Biochemist: Our starting design is a nanobody against a DUF4375 domain-containing protein from Aquimarina.

Target: MSISDLDQKWFDFTGQYVDKLNQNNGDWSQLTKEEQELAALWRLEMDVHNGGFLQFFTNWGIDCYEHAIRCLKKIGAKKSLDIIRSSFTVIDKYKEDKRLKAYFDLYKLISEDDHTQLDLLDNQYWELPDNIQELTFRVYQVR

Nanobody: QVQLQESGGGLVQAGGSLRLSCAASGNTFDINRMGWYRQAPGKEREFVAAIKEDGRAYYADSVKGRFTISRDNAKNTVYLQMNSLKPEDTAVYYCASGSLLYWGQGTQVTVSS

Predicted complex (target, then binder):
Amino acid sequence: MSISDLDQKWFDFTGQYVDKLNQNNGDWSQLTKEEQELAALWRLEMDVHNGGFLQFFTNWGIDCYEHAIRCLKKIGAKKSLDIIRSSFTVIDKYKEDKRLKAYFDLYKLISEDDHTQLDLLDNQYWELPDNIQELTFRVYQVR
Amino acid sequence: QVQLQESGGGLVQAGGSLRLSCAASGNTFDINRMGWYRQAPGKEREFVAAIKEDGRAYYADSVKGRFTISRDNAKNTVYLQMNSLKPEDTAVYYCASGSLLYWGQGTQVTVSS
């Protein structure tokens, strides 16, 4: 198996649930619990590796985060789970800021220190502390 | 889709240097971050370095001070300058898109003692 074969299969597998979510106009209630978990994990992996936790939260918000952490816990991705929880602690500081009309506003509101903190967490995640792809298939592929 | 093409691998003696290149073509939305990973036989893939579109770089501890990642955004190309090479740096080096959905074919780096 090439270095990318597992990633390719993983994106194909999880992506079908993102497609279902999109076909339902982003309504999480139209997905089963397991489908929510897999769709959210796809969004997390795509966005964090491409643009970091700030990209993830600004695009997908707290609902996606909650489904993603449920998935990470279920598959046993403990190091990744700790990192994303720390990133949420940074984002959560802004929940009562009246200038926050939509999560895209975080790009303008995030302090320099909080940007630096998120960057450090992005870097930790990019080191692939858990084998997310393998862990996912161990838990979900049986069906 | 993104296509990634690595070059610059080869055989080098310990203490030597190599420079790897990775050219990206196709859809450029998934290259805000680009990274280098490596895999030795029988081992899991290992992060080496990553660079954001704004030029900020991050390195694995095992290569800090010896490797330098850079990018030319006009060419969508990322470079890895590898100095003071050690036998433990022997691996296939892969360039990966930000999401890790797209990977190059890999380029062999062999460091002899």

How does it sit?

Structural biologist: Numbering sequentially along each chain, CDR1 meets target His49, Asn50 and Trp126, CDR2 pairs with Asp119 and Asp122, and CDR3 covers Phe11, Met46 and His49. The framework also reaches the target, around Ile3, Asp7 and Leu128. All structures, and all gains or losses in binding, are computed rather than measured.

Biochemist: What does isoleucine in place of the binder's Ala50 do?

Structural biologist: Ala50, in CDR2, only grazes target Trp126. The mutation is predicted to destabilize the complex. Isoleucine does lie against the ring, but its branched bulk may fit poorly there.

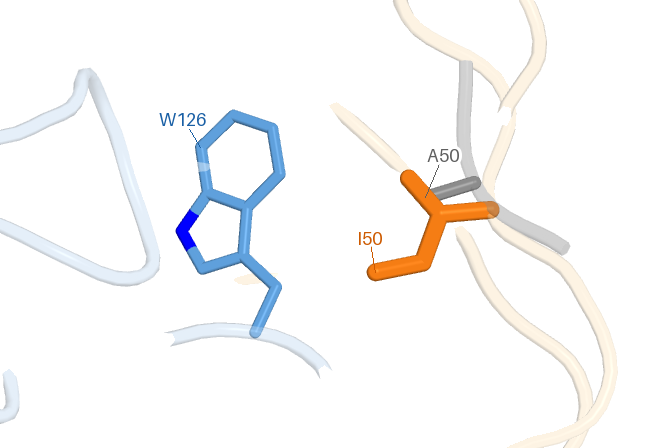
Isoleucine (orange) in place of Ala50 (gray), with target Trp126 (blue). These views use one predicted model apiece and draw its polar contacts as dashes; the text goes by what most predictions agree on, which may be fewer bonds.

Biochemist: And glutamate in place of Tyr58?

Structural biologist: This CDR2 tyrosine rests on target Asn123. Predicted affinity is far lower, with no reliable placement of the binder. Nearby target acids, including Glu127, may repel the new charge.

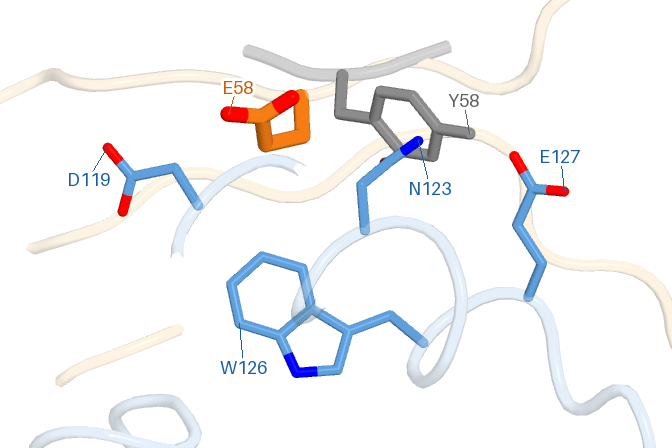
Glutamate in place of Tyr58, with target Asp119, Asn123, Trp126 and Glu127.

Biochemist: What about glutamate in place of Asp30, with arginine in place of Lys52?

Structural biologist: Asp30 brushes target Met46 and Asn50; Lys52 forms salt bridges with target Asp119 and Asp122 and leans on Trp126. The pair comes out ahead in the prediction and becomes the parent for the next round. Glu30 makes a backbone hydrogen bond to target Asn50, Arg52 keeps lysine's partners, and binder Trp103 gains a bond to target Asp7. This round cannot apportion the credit.

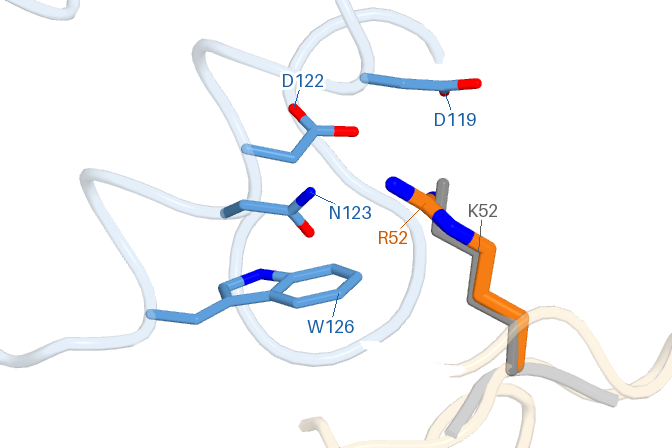
Arginine in place of Lys52, with target Asp119, Asp122, Asn123 and Trp126.

Biochemist: Glutamate in place of Tyr58, now with asparagine in place of Gly98?

Structural biologist: Here Tyr58 touches target Asn123 and hydrogen-bonds to Glu127, while Gly98 in CDR3 shares a backbone bond with target Asn50. The variant falls far behind in the prediction, its pose uncertain. Given its earlier showing, glutamate alone could explain that.

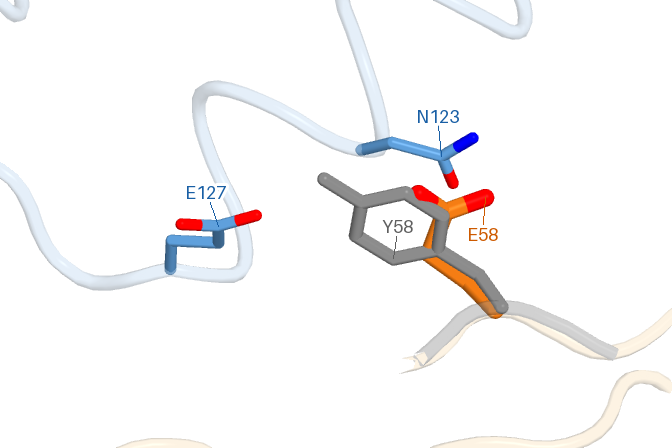
Glutamate in place of Tyr58, overlaid on the parent's pose, with target Asn123 and Glu127.

Biochemist: How about serine in place of Arg33?

Structural biologist: Arg33, in CDR1, hydrogen-bonds to the backbones of target His49 and Asn50 and lies against Trp126. Serine is predicted to destabilize the complex greatly, and no dependable pose emerges. It is probably too short to span those residues.

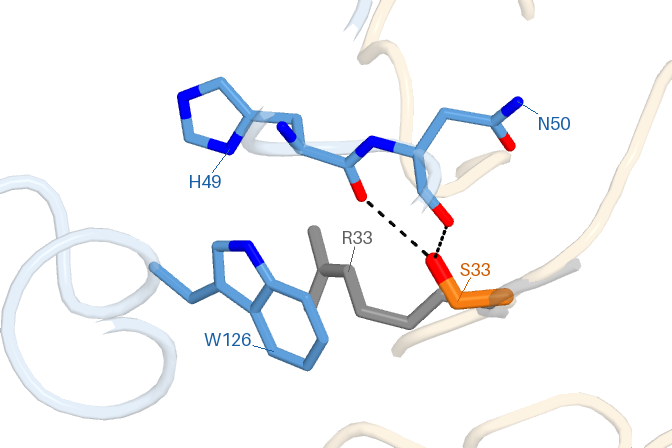
Serine in place of Arg33, with target His49, Asn50 and Trp126.

Biochemist: And alanine in place of Arg33?

Structural biologist: The same contacts are at stake. Predicted affinity is far lower, again without a settled pose. A methyl group presumably replaces neither arginine's reach nor its polar tip.

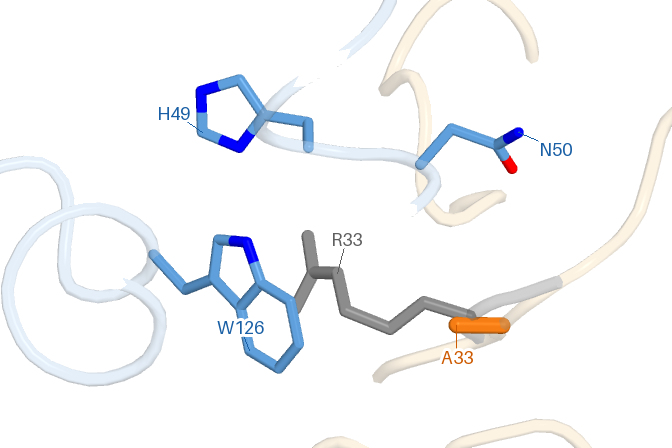
Alanine in place of Arg33, overlaid on the parent's pose, with target His49, Asn50 and Trp126.

Biochemist: Leucine in place of Arg33, plus tryptophan in place of Leu101?

Structural biologist: Besides arginine's contacts, this involves Leu101's packing against target Phe11. The pair comes out far behind in the prediction, with no trustworthy pose. Losing arginine likely contributes, and tryptophan's bulk might too.

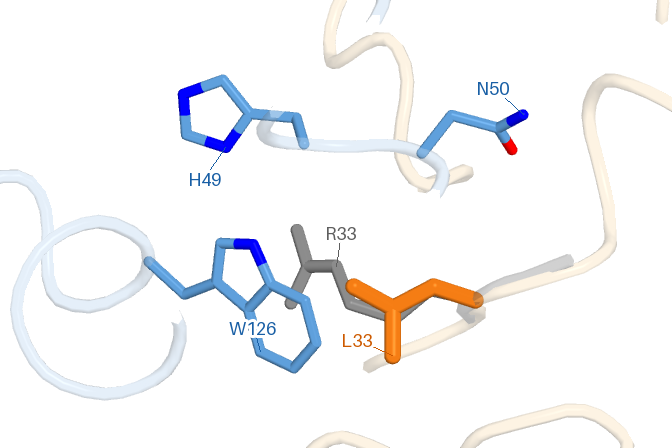
Leucine in place of Arg33, overlaid on the parent's pose, with target His49, Asn50 and Trp126.

Biochemist: Histidine in place of Asn32, with tyrosine in place of Arg33?

Structural biologist: Both original residues make backbone hydrogen bonds to target Asn50. These mutations are predicted to destabilize the complex severely, leaving its arrangement unclear. A ring may be a poor substitute for arginine, though histidine's share is unknown.

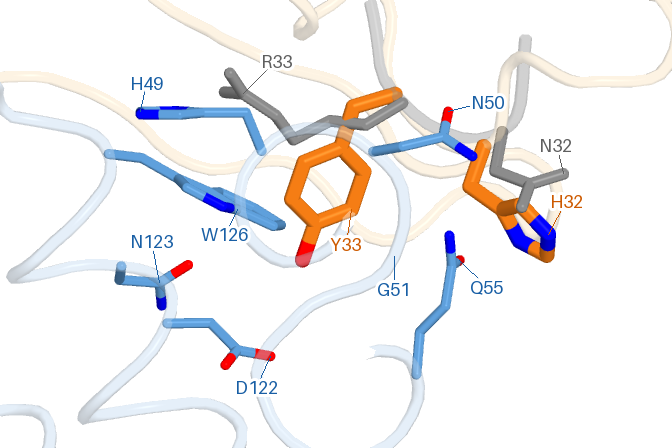
Histidine and tyrosine in place of Asn32 and Arg33, overlaid on the parent's pose, with target residues including His49, Asn50 and Trp126.

Biochemist: What does histidine in place of Tyr58 do?

Structural biologist: Tyrosine contacts target Asn123 and Glu127, hydrogen-bonding to the latter. Predicted affinity is far higher, making this the parent. Histidine keeps those contacts; binder Arg45 trades its hydrogen bond from target Ile3 to Gln133, and binder Glu44 nears the like-charged target Glu134. A smaller ring may suit this polar patch, but the contacts don't explain so large a gain.

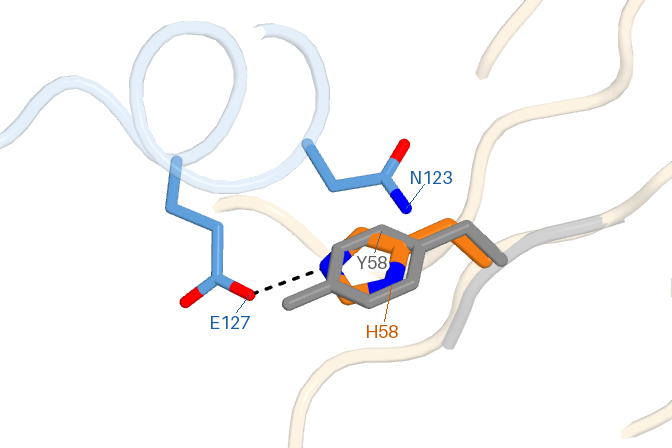
Histidine in place of Tyr58, with target Asn123 and Glu127.

Biochemist: And serine in place of Phe29?

Structural biologist: Phe29, in CDR1, has no lasting target contact. The mutation is predicted to stabilize the complex and is carried forward. Serine has no steady partner either, though binder Arg45 regains its bond to target Ile3. Any effect is presumably indirect, perhaps through loop shape.

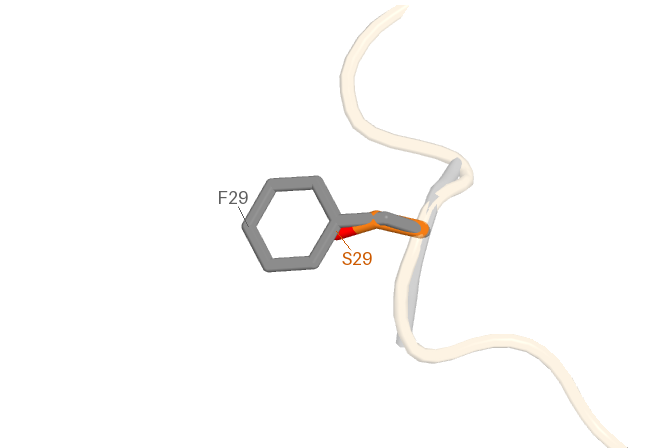
Serine in place of Phe29, with no target residue near enough to draw.

Biochemist: What about lysine back in place of Arg52?

Structural biologist: Arginine now bridges to target Asp119 and Asp122, rests on Trp126, and hydrogen-bonds to Asn123 and the Asp119 backbone. Lysine comes out behind in the prediction. It keeps the salt bridges and ring contact but loses those hydrogen bonds, suggesting that arginine's broad tip supplies more than charge.

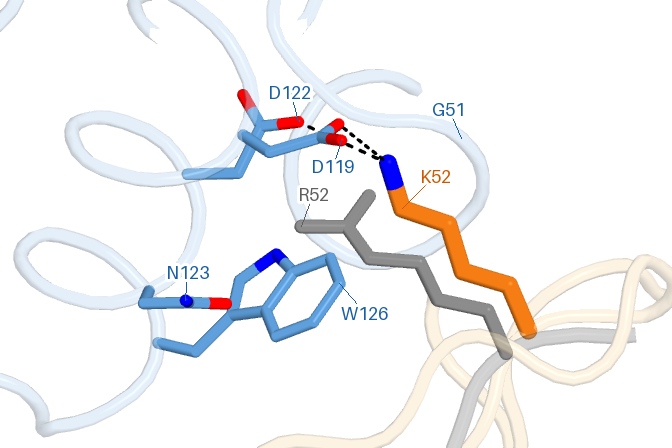
Lysine in place of Arg52, with target Gly51, Asp119, Asp122, Asn123 and Trp126.

Biochemist: Glutamine in place of Arg33, with valine in place of Leu100?

Structural biologist: Arg33 lies across target His49, Asn50 and Trp126; Leu100 also touches His49. Predicted affinity is much lower. Glutamine keeps the His49 bond and Trp126 contact but loses Asn50, while valine adds target Phe11. The lost Asn50 contact may matter, though neither mutation is isolated.

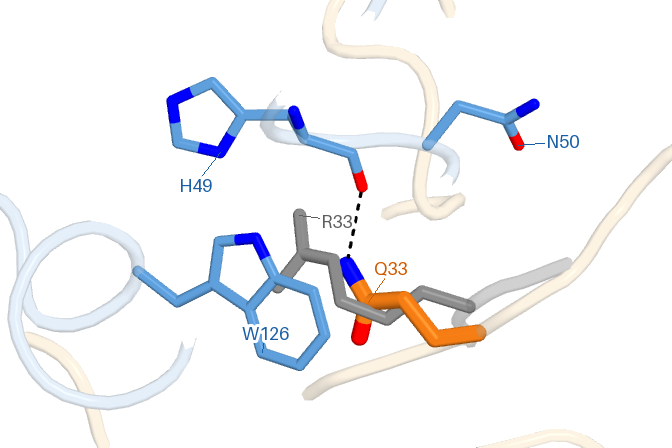
Glutamine in place of Arg33, with target His49, Asn50 and Trp126.

Biochemist: Lysine in place of Arg52, plus tryptophan in place of Glu53?

Structural biologist: Arg52 holds its network around target Asp119, while Glu53 has no regular target partner. The pair is predicted to destabilize the complex. Lysine retains only target Asp119 and Trp126, and tryptophan finds no steady contact. Lysine alone could account for the loss.

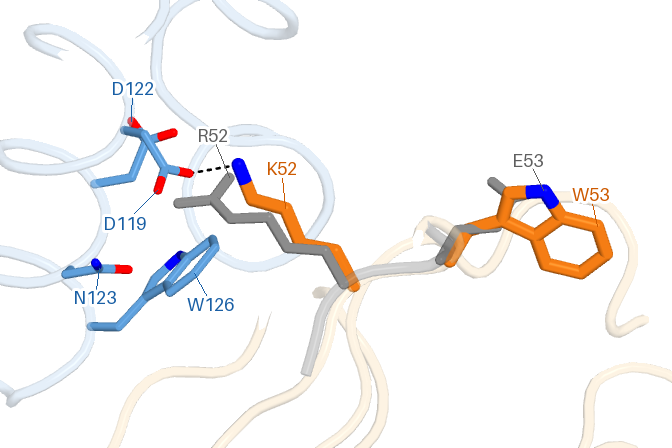
Lysine and tryptophan in place of Arg52 and Glu53, with target Asp119, Asp122, Asn123 and Trp126.

Biochemist: In CDR3, leucine in place of Gly98 and histidine in place of Ser99?

Structural biologist: Gly98 skims target His49 and Asn50, and Ser99 touches target Met46. Predicted affinity is lower. Leucine meets Asn50 and histidine keeps Met46, but binder Arg45 and Arg52 lose bonds to target Ile3 and Asn123, respectively. The added bulk may shift the binder.

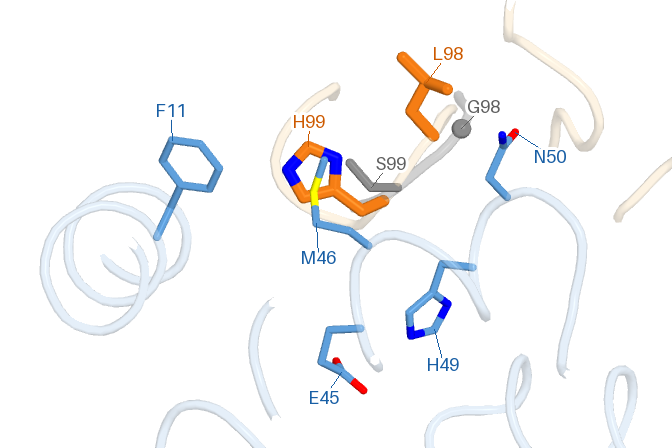
Leucine and histidine in place of Gly98 and Ser99, with target residues including Met46, His49 and Asn50.

Biochemist: And lysine in place of Asn32?

Structural biologist: Asn32 sits against target Asn50 and Gly51. Predicted affinity is essentially unchanged, so the parent stays. Lysine preserves the backbone bond to Asn50 and swaps the Gly51 contact for a hydrogen bond to target Gln55, apparently an even trade.

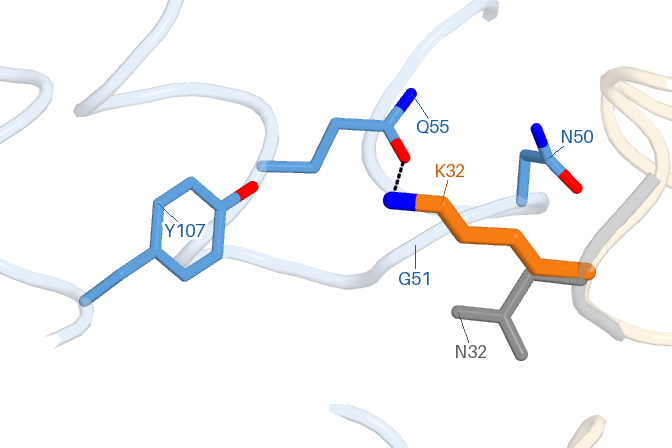
Lysine in place of Asn32, with target Asn50, Gly51, Gln55 and Tyr107.

Biochemist: Serine in place of Arg56?

Structural biologist: This CDR2 arginine forms a salt bridge with target Asp119. The variant comes out about level in the prediction and isn't kept. Serine loses the bridge, which may be dispensable because binder Arg52 already engages that aspartate.

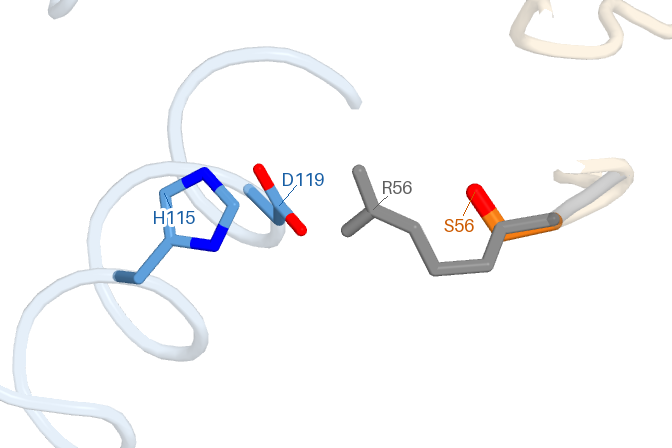
Serine in place of Arg56, with target His115 and Asp119.

Biochemist: What about leucine in place of Arg33 by itself?

Structural biologist: Arginine still spans target His49, Asn50 and Trp126. Leucine comes out behind in the prediction. It holds Asn50 and Trp126 but loses His49, so a hydrophobic side chain seems to do only part of the job.

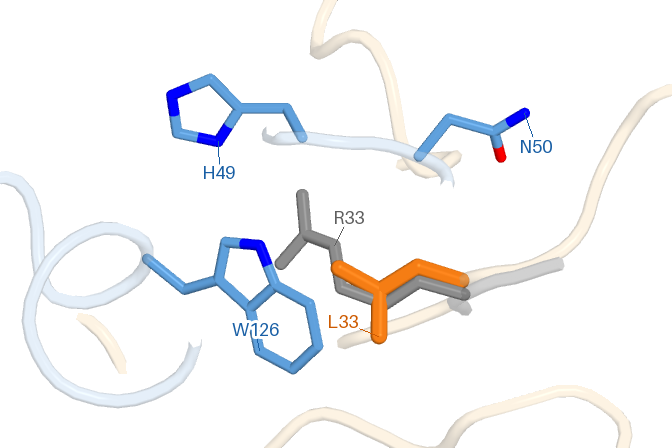
Leucine in place of Arg33, with target His49, Asn50 and Trp126.

Biochemist: Which design leads overall?

Structural biologist: The one carrying Ser29, Glu30, Arg52 and His58. Its predicted affinity is far higher than the starting design's, and its interface is modelled with confidence.

Final design: QVQLQESGGGLVQAGGSLRLSCAASGNTSEINRMGWYRQAPGKEREFVAAIREDGRAHYADSVKGRFTISRDNAKNTVYLQMNSLKPEDTAVYYCASGSLLYWGQGTQVTVSS

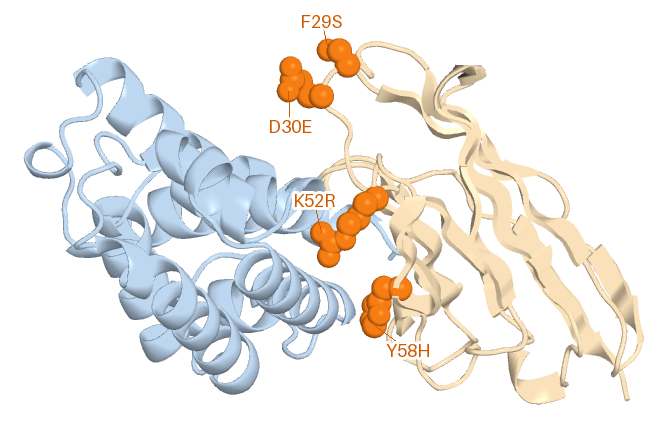
The final complex, with the target pale blue, the binder pale orange and the changed side chains as orange spheres.

Biochemist: So what does this target want from a binder?

Structural biologist: The predictions favor two binder arginines against target Trp126: Arg33 reaching target His49 and Asn50, and Arg52 bonding to target Asp119, Asp122 and Asn123. They prefer histidine at binder position 58, beside target Glu127, and serine over phenylalanine at 29, away from the interface. The CDR3 leucines and framework Tyr37, Arg45, Phe47 and Trp103 supply further contacts, though none is varied alone. Binder position 32 tolerates lysine, and 56 tolerates serine. The predictions argue against replacing Arg33, putting glutamate at 58, returning to lysine at 52, or adding bulk at 50 or at 98 and 99 together.